A binder for this site on cytidine deaminase must solve a mixed chemical problem. The surface is made largely of loops, in which greasy side chains lie beside serines, glycines and exposed backbone, so the binder has to cover nonpolar patches without leaving polar groups buried and unpaired.

Target sequence: MDEQVKSKLLEAAAQALENAYSPYSGISVAAAVMDDRGRIFSGVNVENASLGLTICAERNAIARAVADGAKSIEAVLIISSIGAIPPCGACRQVIAEFAMPETPILLAFEGKIIEERTLGELLPDAFKLNRDKGRS

Starting design, a 76-residue minibinder: SSEFEERMRGVERTIDKQIARMREDGLIGANDPDGAEAREALSRIVYMLEPYGIDDPAFLERVRRVIDERVEAALQ

Co-folded model of the target and the binder:
């Protein structure tokens, strides 16, 4: 992936991070995604007093991209206040709805990209409707 | 591992910030002399980690122990 794209993703996520809504844990997370047209959308975690209603940064970023006409997600960067953290299982599946297994997932901390993974590495057994076809 | 310890340091920093805010707001110390309410409020850090993909029992247990230690230190 182009280093300039990595810098743009990091800059967008880092800038968004200060707007994270985390009064209950104090843990801030931001994400930046790039769509099929090279546009970048950011999102932050939005905590809720009811734990199950908390929305992660990745989902917020993807929802914003799709609402603005994105057809696919070509890259994801995640930055947090507690270190390089991967998306949770639910967020990996949400990313997989719009992204190929080769899609880069960048994990950042304190203004630096710490880890580069692919979606396929993080979700090797993504939901596969046709896994039973052609097998006995 | 270095990933475990780096992440733990980030969580420790978060705990310290939350305790400082609680002290500034009058929510720890004289109004909570045994730290029970502070521990309850900080326990939210533990179960907010799961949505962020951090659910290792050993890591979560270490976070609980750090919360206890920092609340005890703050009461001194």
């Amino acid at each position: 992936m182009d280093e300039q794209v990595k810098s743009k993703l990091l800059e967008a996520a880092a800038q968004a991070l200060e707007n994270a809504y985390s009064p209950y844990s104090g843990i801030s997370v931001a994400a930046a995604v790039m769509d099929d047209r090279g546009r970048i959308f950011s999102g932050v975690n939005v905590e809720n007093a009811s734990l199950g209603l908390t929305i992660c940064a990745e989902r917020n970023a993807i929802a914003r991209a799709v609402a603005d006409g994105a057809k696919s997600i070509e890259a994801v960067l995640i930055i947090s206040s507690i270190g390089a953290i991967p998306p949770c299982g639910a967020c990996r599946q949400v990313i997989a709805e719009f992204a190929m297994p080769e899609t880069p997932i960048l994990l950042a901390f304190e203004g630096k990209i710490i880890e580069e993974r692919t979606l396929g590495e993080l979700l090797p057994d993504a939901f596969k409707l046709n896994r039973d076809k052609g097998r006995s | 591992s270095s990933e475990f310890e780096e992440r733990m340091r980030g969580v420790e920093r978060t705990i310290d910030k939350q305790i400082a805010r609680m002290r500034e707001d009058g929510l720890i110390g004289a109004n909570d002399p045994d730290g029970a309410e502070a521990r309850e409020a900080l326990s939210r850090i533990v179960y907010m980690l799961e949505p962020y993909g951090i659910d290792d029992p050993a890591f979560l247990e270490r976070v609980r122990r750090v919360i206890d230690e920092r609340v005890e230190a703050a009461l001194q």

On the binder's first helix, R7 hydrogen bonds to the backbone of target A84, R13 forms a salt bridge with target E110, and V11 and T14 rest against target loops. On the second helix, R44, I45, Y47, M48 and L49 cover the region around target Y24, S25, I27 and L51. Binder Y52 lies against target I27, V29 and I85 and hydrogen bonds to target N45 and E47.

All structures and effects on binding here are computed, so they are plausible estimates and not measurements. Each mutant is compared with the working design, the best sequence up to that point.

## Mutant 1: Y47H

Binder Y47, on the second helix, leans on target L51. Against the target, Y47H makes for an essentially unchanged binder in the prediction, and it is not kept. The mutant has no reliable pose, so we cannot tell whether the smaller, more polar ring still meets the leucine.

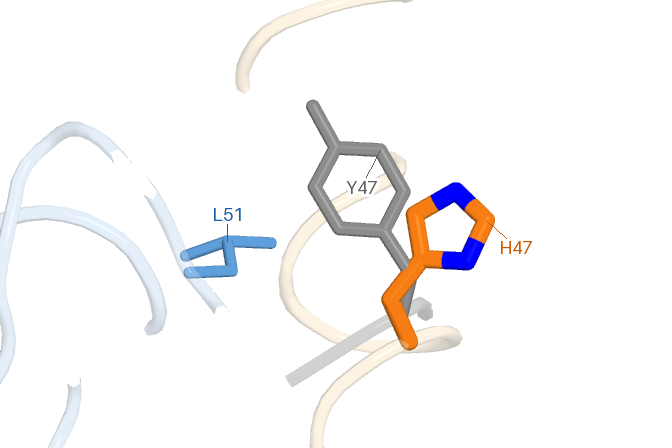
Y47H near target L51, with the old side chain in gray, the new one in orange and the target's residues in blue. Each close-up shows one of several predicted models, with close polar atoms joined by dashes; some don't hold up in repeat predictions, and the text doesn't count them.

## Mutant 2: R44M

Binder R44, a turn earlier, lies against target Y24. If we introduce R44M, we can expect steady binding, and the working design stays. The new contacts are uncertain, though methionine may stand in for the hydrocarbon portion of arginine.

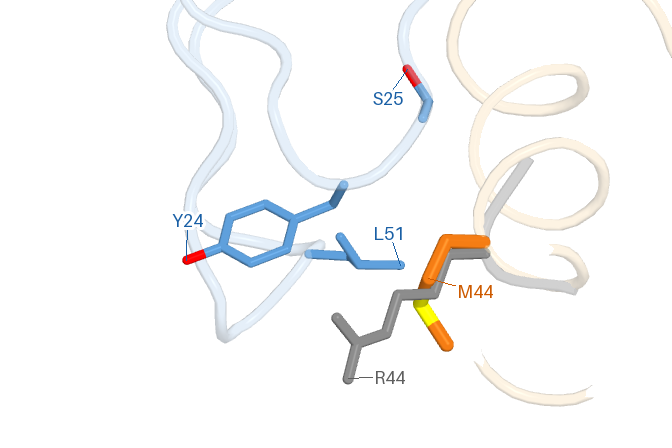
R44M with target Y24, S25 and L51.

## Mutant 3: R21F

Consider R21F, which replaces a first-helix arginine that grazes target P23. It is predicted to hurt binding and is dropped. No dependable pose emerges, but an aromatic ring may be poorly suited to a rim position that is probably exposed to water.

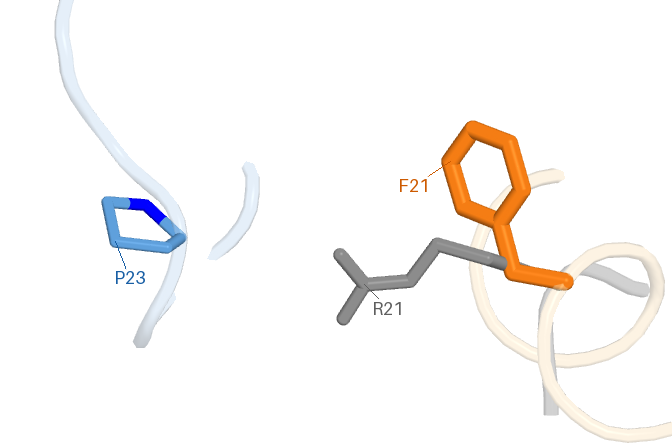
R21F beside target P23.

## Mutant 4: L49K/P51I

On the binder's second helix, L49 presses against target I27, while P51 just reaches target C88. L49K/P51I is predicted to make a looser binder than the working design, and both mutations are discarded. The mutant cannot be placed with confidence. Putting a charge against isoleucine is a plausible cost, although the two effects cannot be separated.

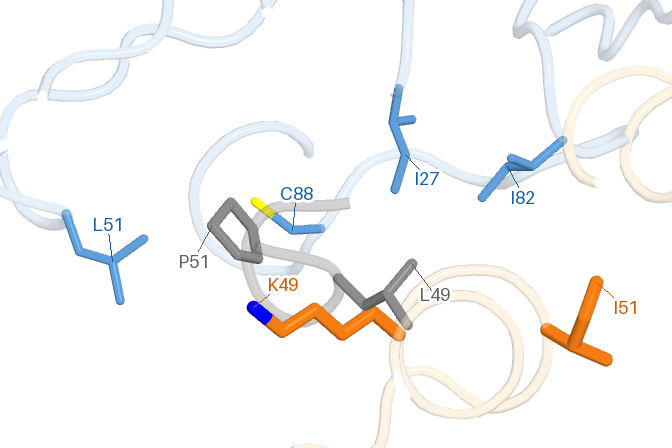
L49K/P51I laid onto the earlier design's pose, with target I27, L51, I82 and C88.

## Mutant 5: Q18Y

Binder Q18, on the first helix, skims the target loop from P23 to G26. Q18Y makes for a worse predicted binder and is set aside. Its contacts are unresolved; a rigid ring may fit this loop less easily than a slender, flexible glutamine.

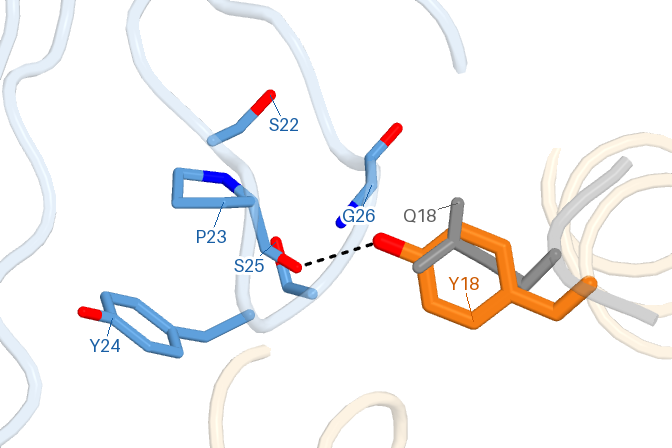
Q18Y along the target loop from S22 to G26.

## Mutant 6: E6R/V46P

Binder E6, on the first helix, brushes target I82, and binder V46, on the second, has no consistent partner on the target. With E6R/V46P, the computed binding holds steady, and neither mutation is kept. This is surprising, since proline usually disrupts a helix, and there is no trustworthy pose to explain it.

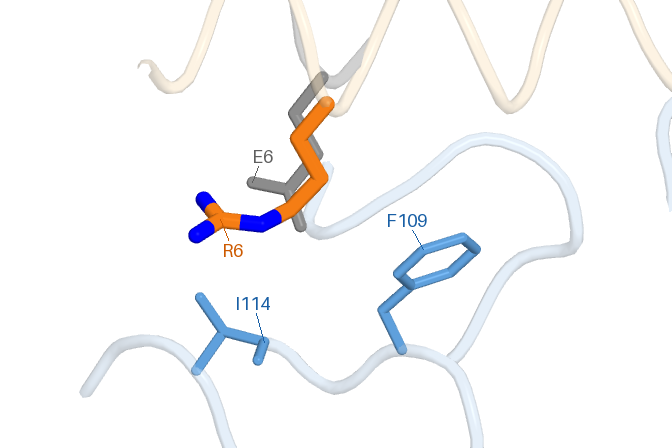
E6R with target F109 and I114.

## Mutant 7: V11F

Take V11F, at a first-helix valine that sits against target I82. It is expected to weaken binding, so valine stays. The phenylalanine cannot be located reliably, but both residues are hydrophobic, which points to size or shape as the likely difficulty.

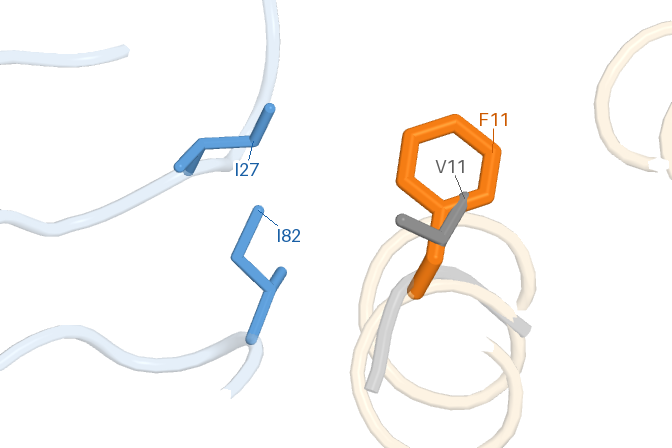
V11F with target I27 and I82.

## Mutant 8: G10P/M48L

Binder G10, on the first helix, makes glancing contact with target S81 and I82. Binder M48, on the second, nestles against target S25, E47 and L51. G10P/M48L is predicted to leave binding neither tighter nor looser, and it is not adopted.

Binder P10 now meets target I82 and F109, whereas L48 only brushes target S25 and E47. Binder Q18 settles on target S25 and binder R44 on target L51, but the hydrogen bonds from binder R7 to target A84 and from binder Y52 to target E47 disappear. The gains and losses may simply cancel.

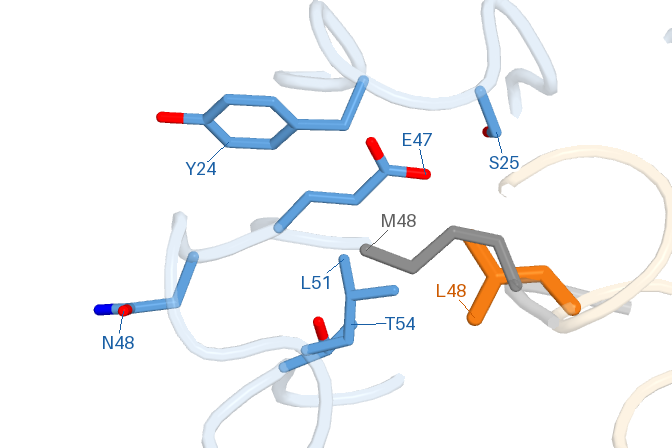
M48L among target Y24, S25, E47, N48, L51 and T54.

## Mutant 9: E6F/G53Y

Binder E6 lightly contacts target I82, and G53, in the loop after the binder's second helix, lightly contacts target C88. Against the target, E6F/G53Y makes for a worse modelled binder and is dropped. No clear pose identifies the cause. Either ring might be awkward to accommodate, or the loop might need the flexibility of glycine.

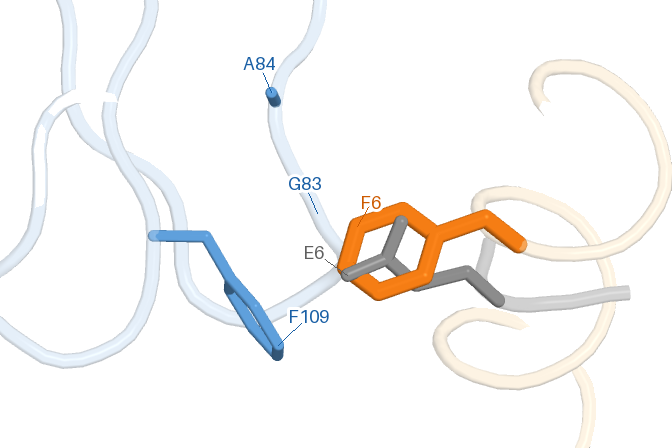
E6F with target G83, A84 and F109.

## Mutant 10: R21K

Binder R21 is only just in reach of target P23. If we introduce R21K, predicted binding stays level, and arginine is retained. The lysine finds no lasting contact. Read alongside R21F, this suggests that a flexible, charged side chain matters more here than touching the proline.

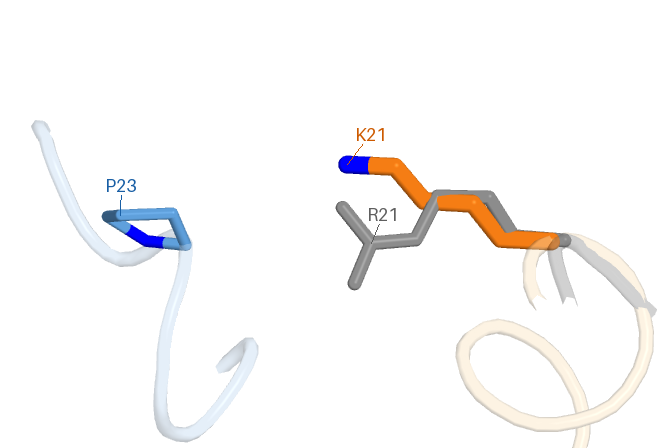
R21K beside target P23.

## Mutant 11: G10L

Now consider G10L, at the first-helix glycine that grazes target S81 and I82. It is predicted to help binding, and it enters the working design.

Binder L10 lies against target I82 and F109, probably covering a nonpolar patch that glycine leaves open. Binder R7 gains a hydrogen bond to the backbone of target I82, binder Q18 closes on target S25, and binder R44 meets target L51, while the salt bridge from binder R13 to target E110 is lost. Proline reaches the same patch without a net gain, perhaps because it suits a helix poorly or because M48L offsets it.

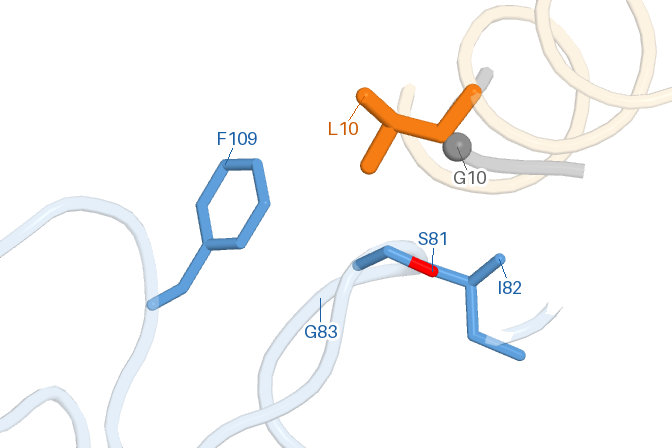
G10L with target S81, I82, G83 and F109.

## Mutant 12: P51H

Binder P51, near the end of the second helix, has marginal contact with target C88. P51H is predicted to make a far tighter binder than the working design, and it is carried forward.

The contacts do not explain this large gain: histidine also just grazes target C88, and binder V11 loses its hold on target I82. Replacing proline may relax the helix by restoring a backbone hydrogen bond donor. If so, any similar benefit in L49K/P51I is hidden by the lysine or by the branched shape of isoleucine.

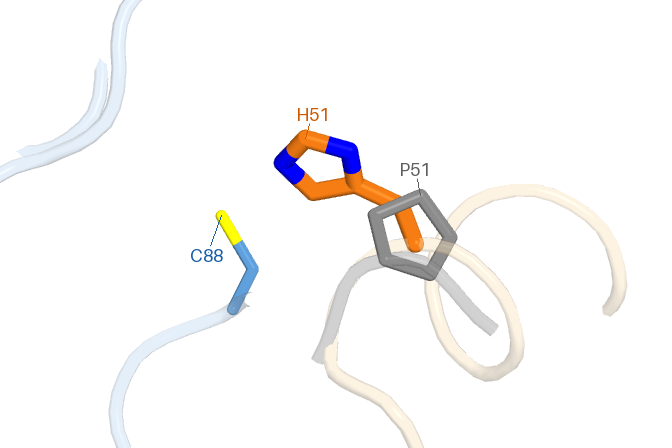
P51H beside target C88.

## Mutant 13: T14S

Binder T14, on the first helix, rests on target G26. T14S makes for a worse binder in the prediction, so threonine stays. Serine hydrogen bonds to the backbone of that glycine, but the bond apparently does not repay the lost methyl group and its close fit.

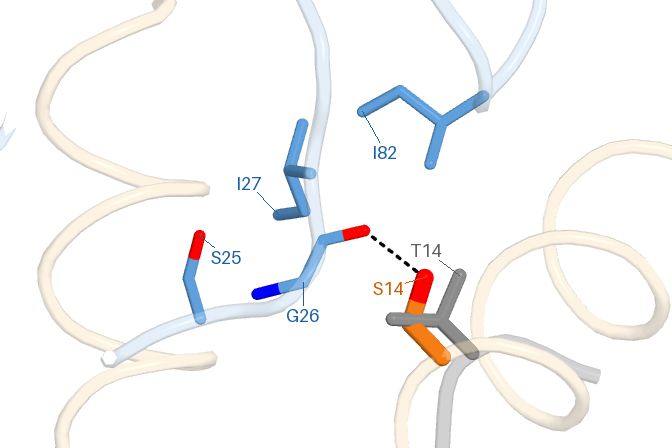
T14S with target S25, G26, I27 and I82.

## Mutant 14: Y47Q

Binder Y47 still leans on target L51. If we introduce Y47Q, we can expect much the same binding, and the working design keeps tyrosine. Glutamine lies against the same leucine. Together with Y47H, this suggests that several side chains can serve here.

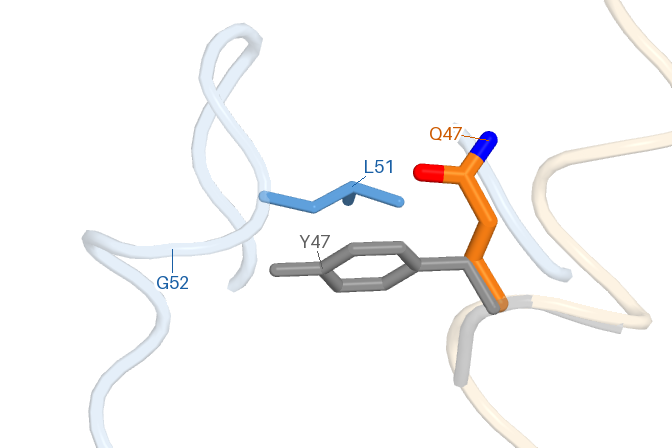
Y47Q with target L51 and G52.

## Mutant 15: I45Y

Turn to I45Y, at a second-helix isoleucine that fits against target S25. It is predicted to hurt binding severely and is rejected. The mutant has no convincing pose. Tyrosine is probably too large for the gap between helix and target loop, and may push neighbouring contacts apart.

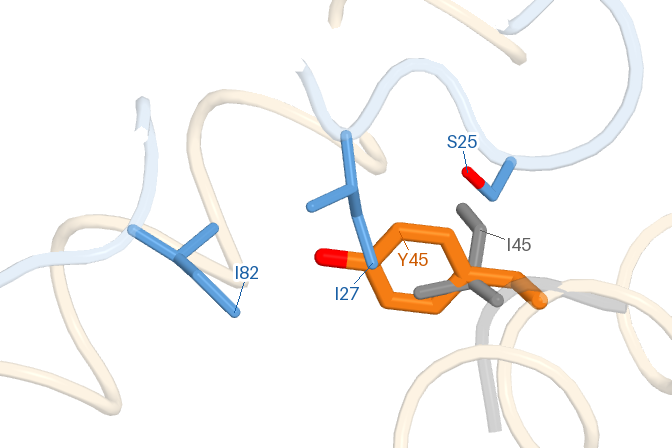
I45Y with target S25, I27 and I82.

## Mutant 16: L27K/R44A

Binder L27, in a loop, has no regular contact with the target, while binder R44 lies against target Y24 and L51. L27K/R44A is expected to make a tighter binder, and both mutations join the working design.

Binder K27 likewise finds no regular partner, and A44 keeps both of the arginine's. Binder Y47 now also presses on target G52 and hydrogen bonds to its backbone. Alanine may let the helix settle closer than arginine or methionine does, and lysine may suit an exposed loop, but neither mutation can take the credit alone.

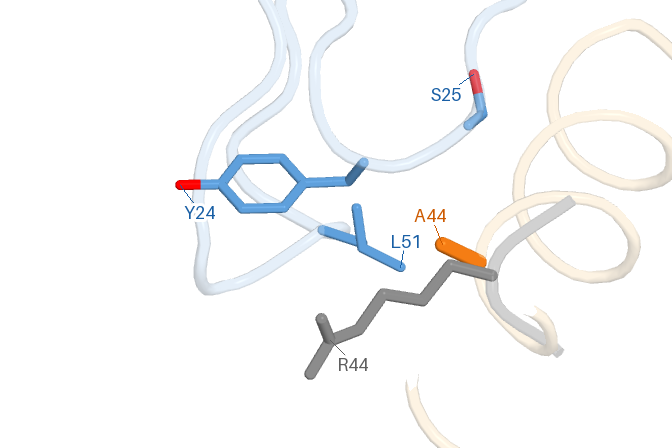
R44A with target Y24, S25 and L51.

## Mutant 17: I54K

Binder I54, in the loop after the second helix, brushes target I82 and I85. Against the target, I54K makes for a worse predicted binder and is not kept. Lysine stretches along target I85 and P86, while binder Y47 no longer sits snugly on target G52. That loss, or a charge placed beside nonpolar residues, may outweigh the added contact.

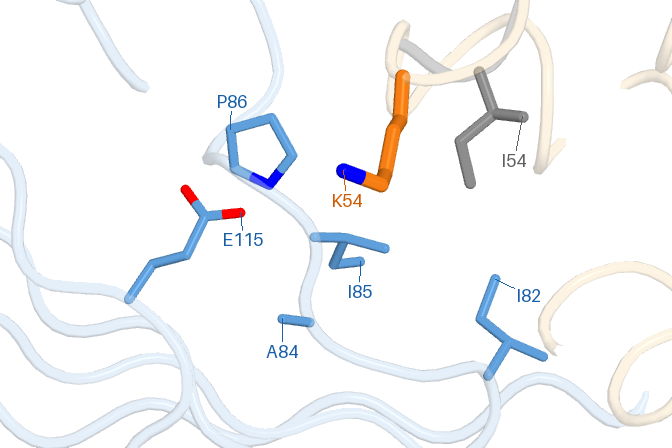
I54K with target I82, A84, I85, P86 and E115.

## What the target asks of a binder

The best design carries G10L/L27K/R44A/P51H. It is predicted to bind far better than the starting design, and its interface is modelled with confidence.

Final sequence: SSEFEERMRLVERTIDKQIARMREDGKIGANDPDGAEAREALSAIVYMLEHYGIDDPAFLERVRRVIDERVEAALQ

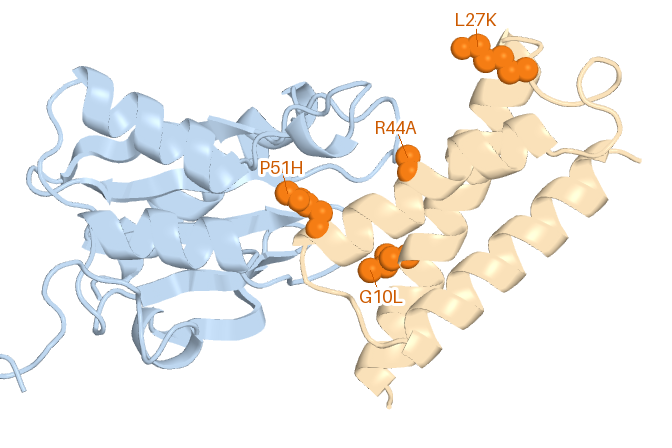
The final complex, with the target in pale blue, the binder in pale orange and the side chains that differ from the start as orange spheres.

On the binder's first helix, the predictions favor a helix-compatible hydrophobic residue, L10, against target I82 and F109, and the methyl-bearing T14 against target G26. Flexible polar side chains pair with exposed backbone: binder R7 with target I82 and A84, and binder Q18 with target P23.

On the second helix, they favor aliphatic side chains of moderate size, with binder I45 and M48 on target S25 and binder L49 on target I27. Binder Y52 combines nonpolar contact with a hydrogen bond to target N45, and the apparently more tolerant Y47 covers target L51 and G52. Histidine is strongly preferred to proline at binder position 51, and the small A44, against target Y24 and L51, is favored in company with binder K27.

The predictions disfavor the aromatic residues tried at binder positions 11, 18, 21 and especially 45, along with serine at 14 and lysine at 54. Lysine at 49 is also suspect, although it appears only in a double mutant. Overall, they favor covering the target's nonpolar patches with side chains that fit, without crowding its loops.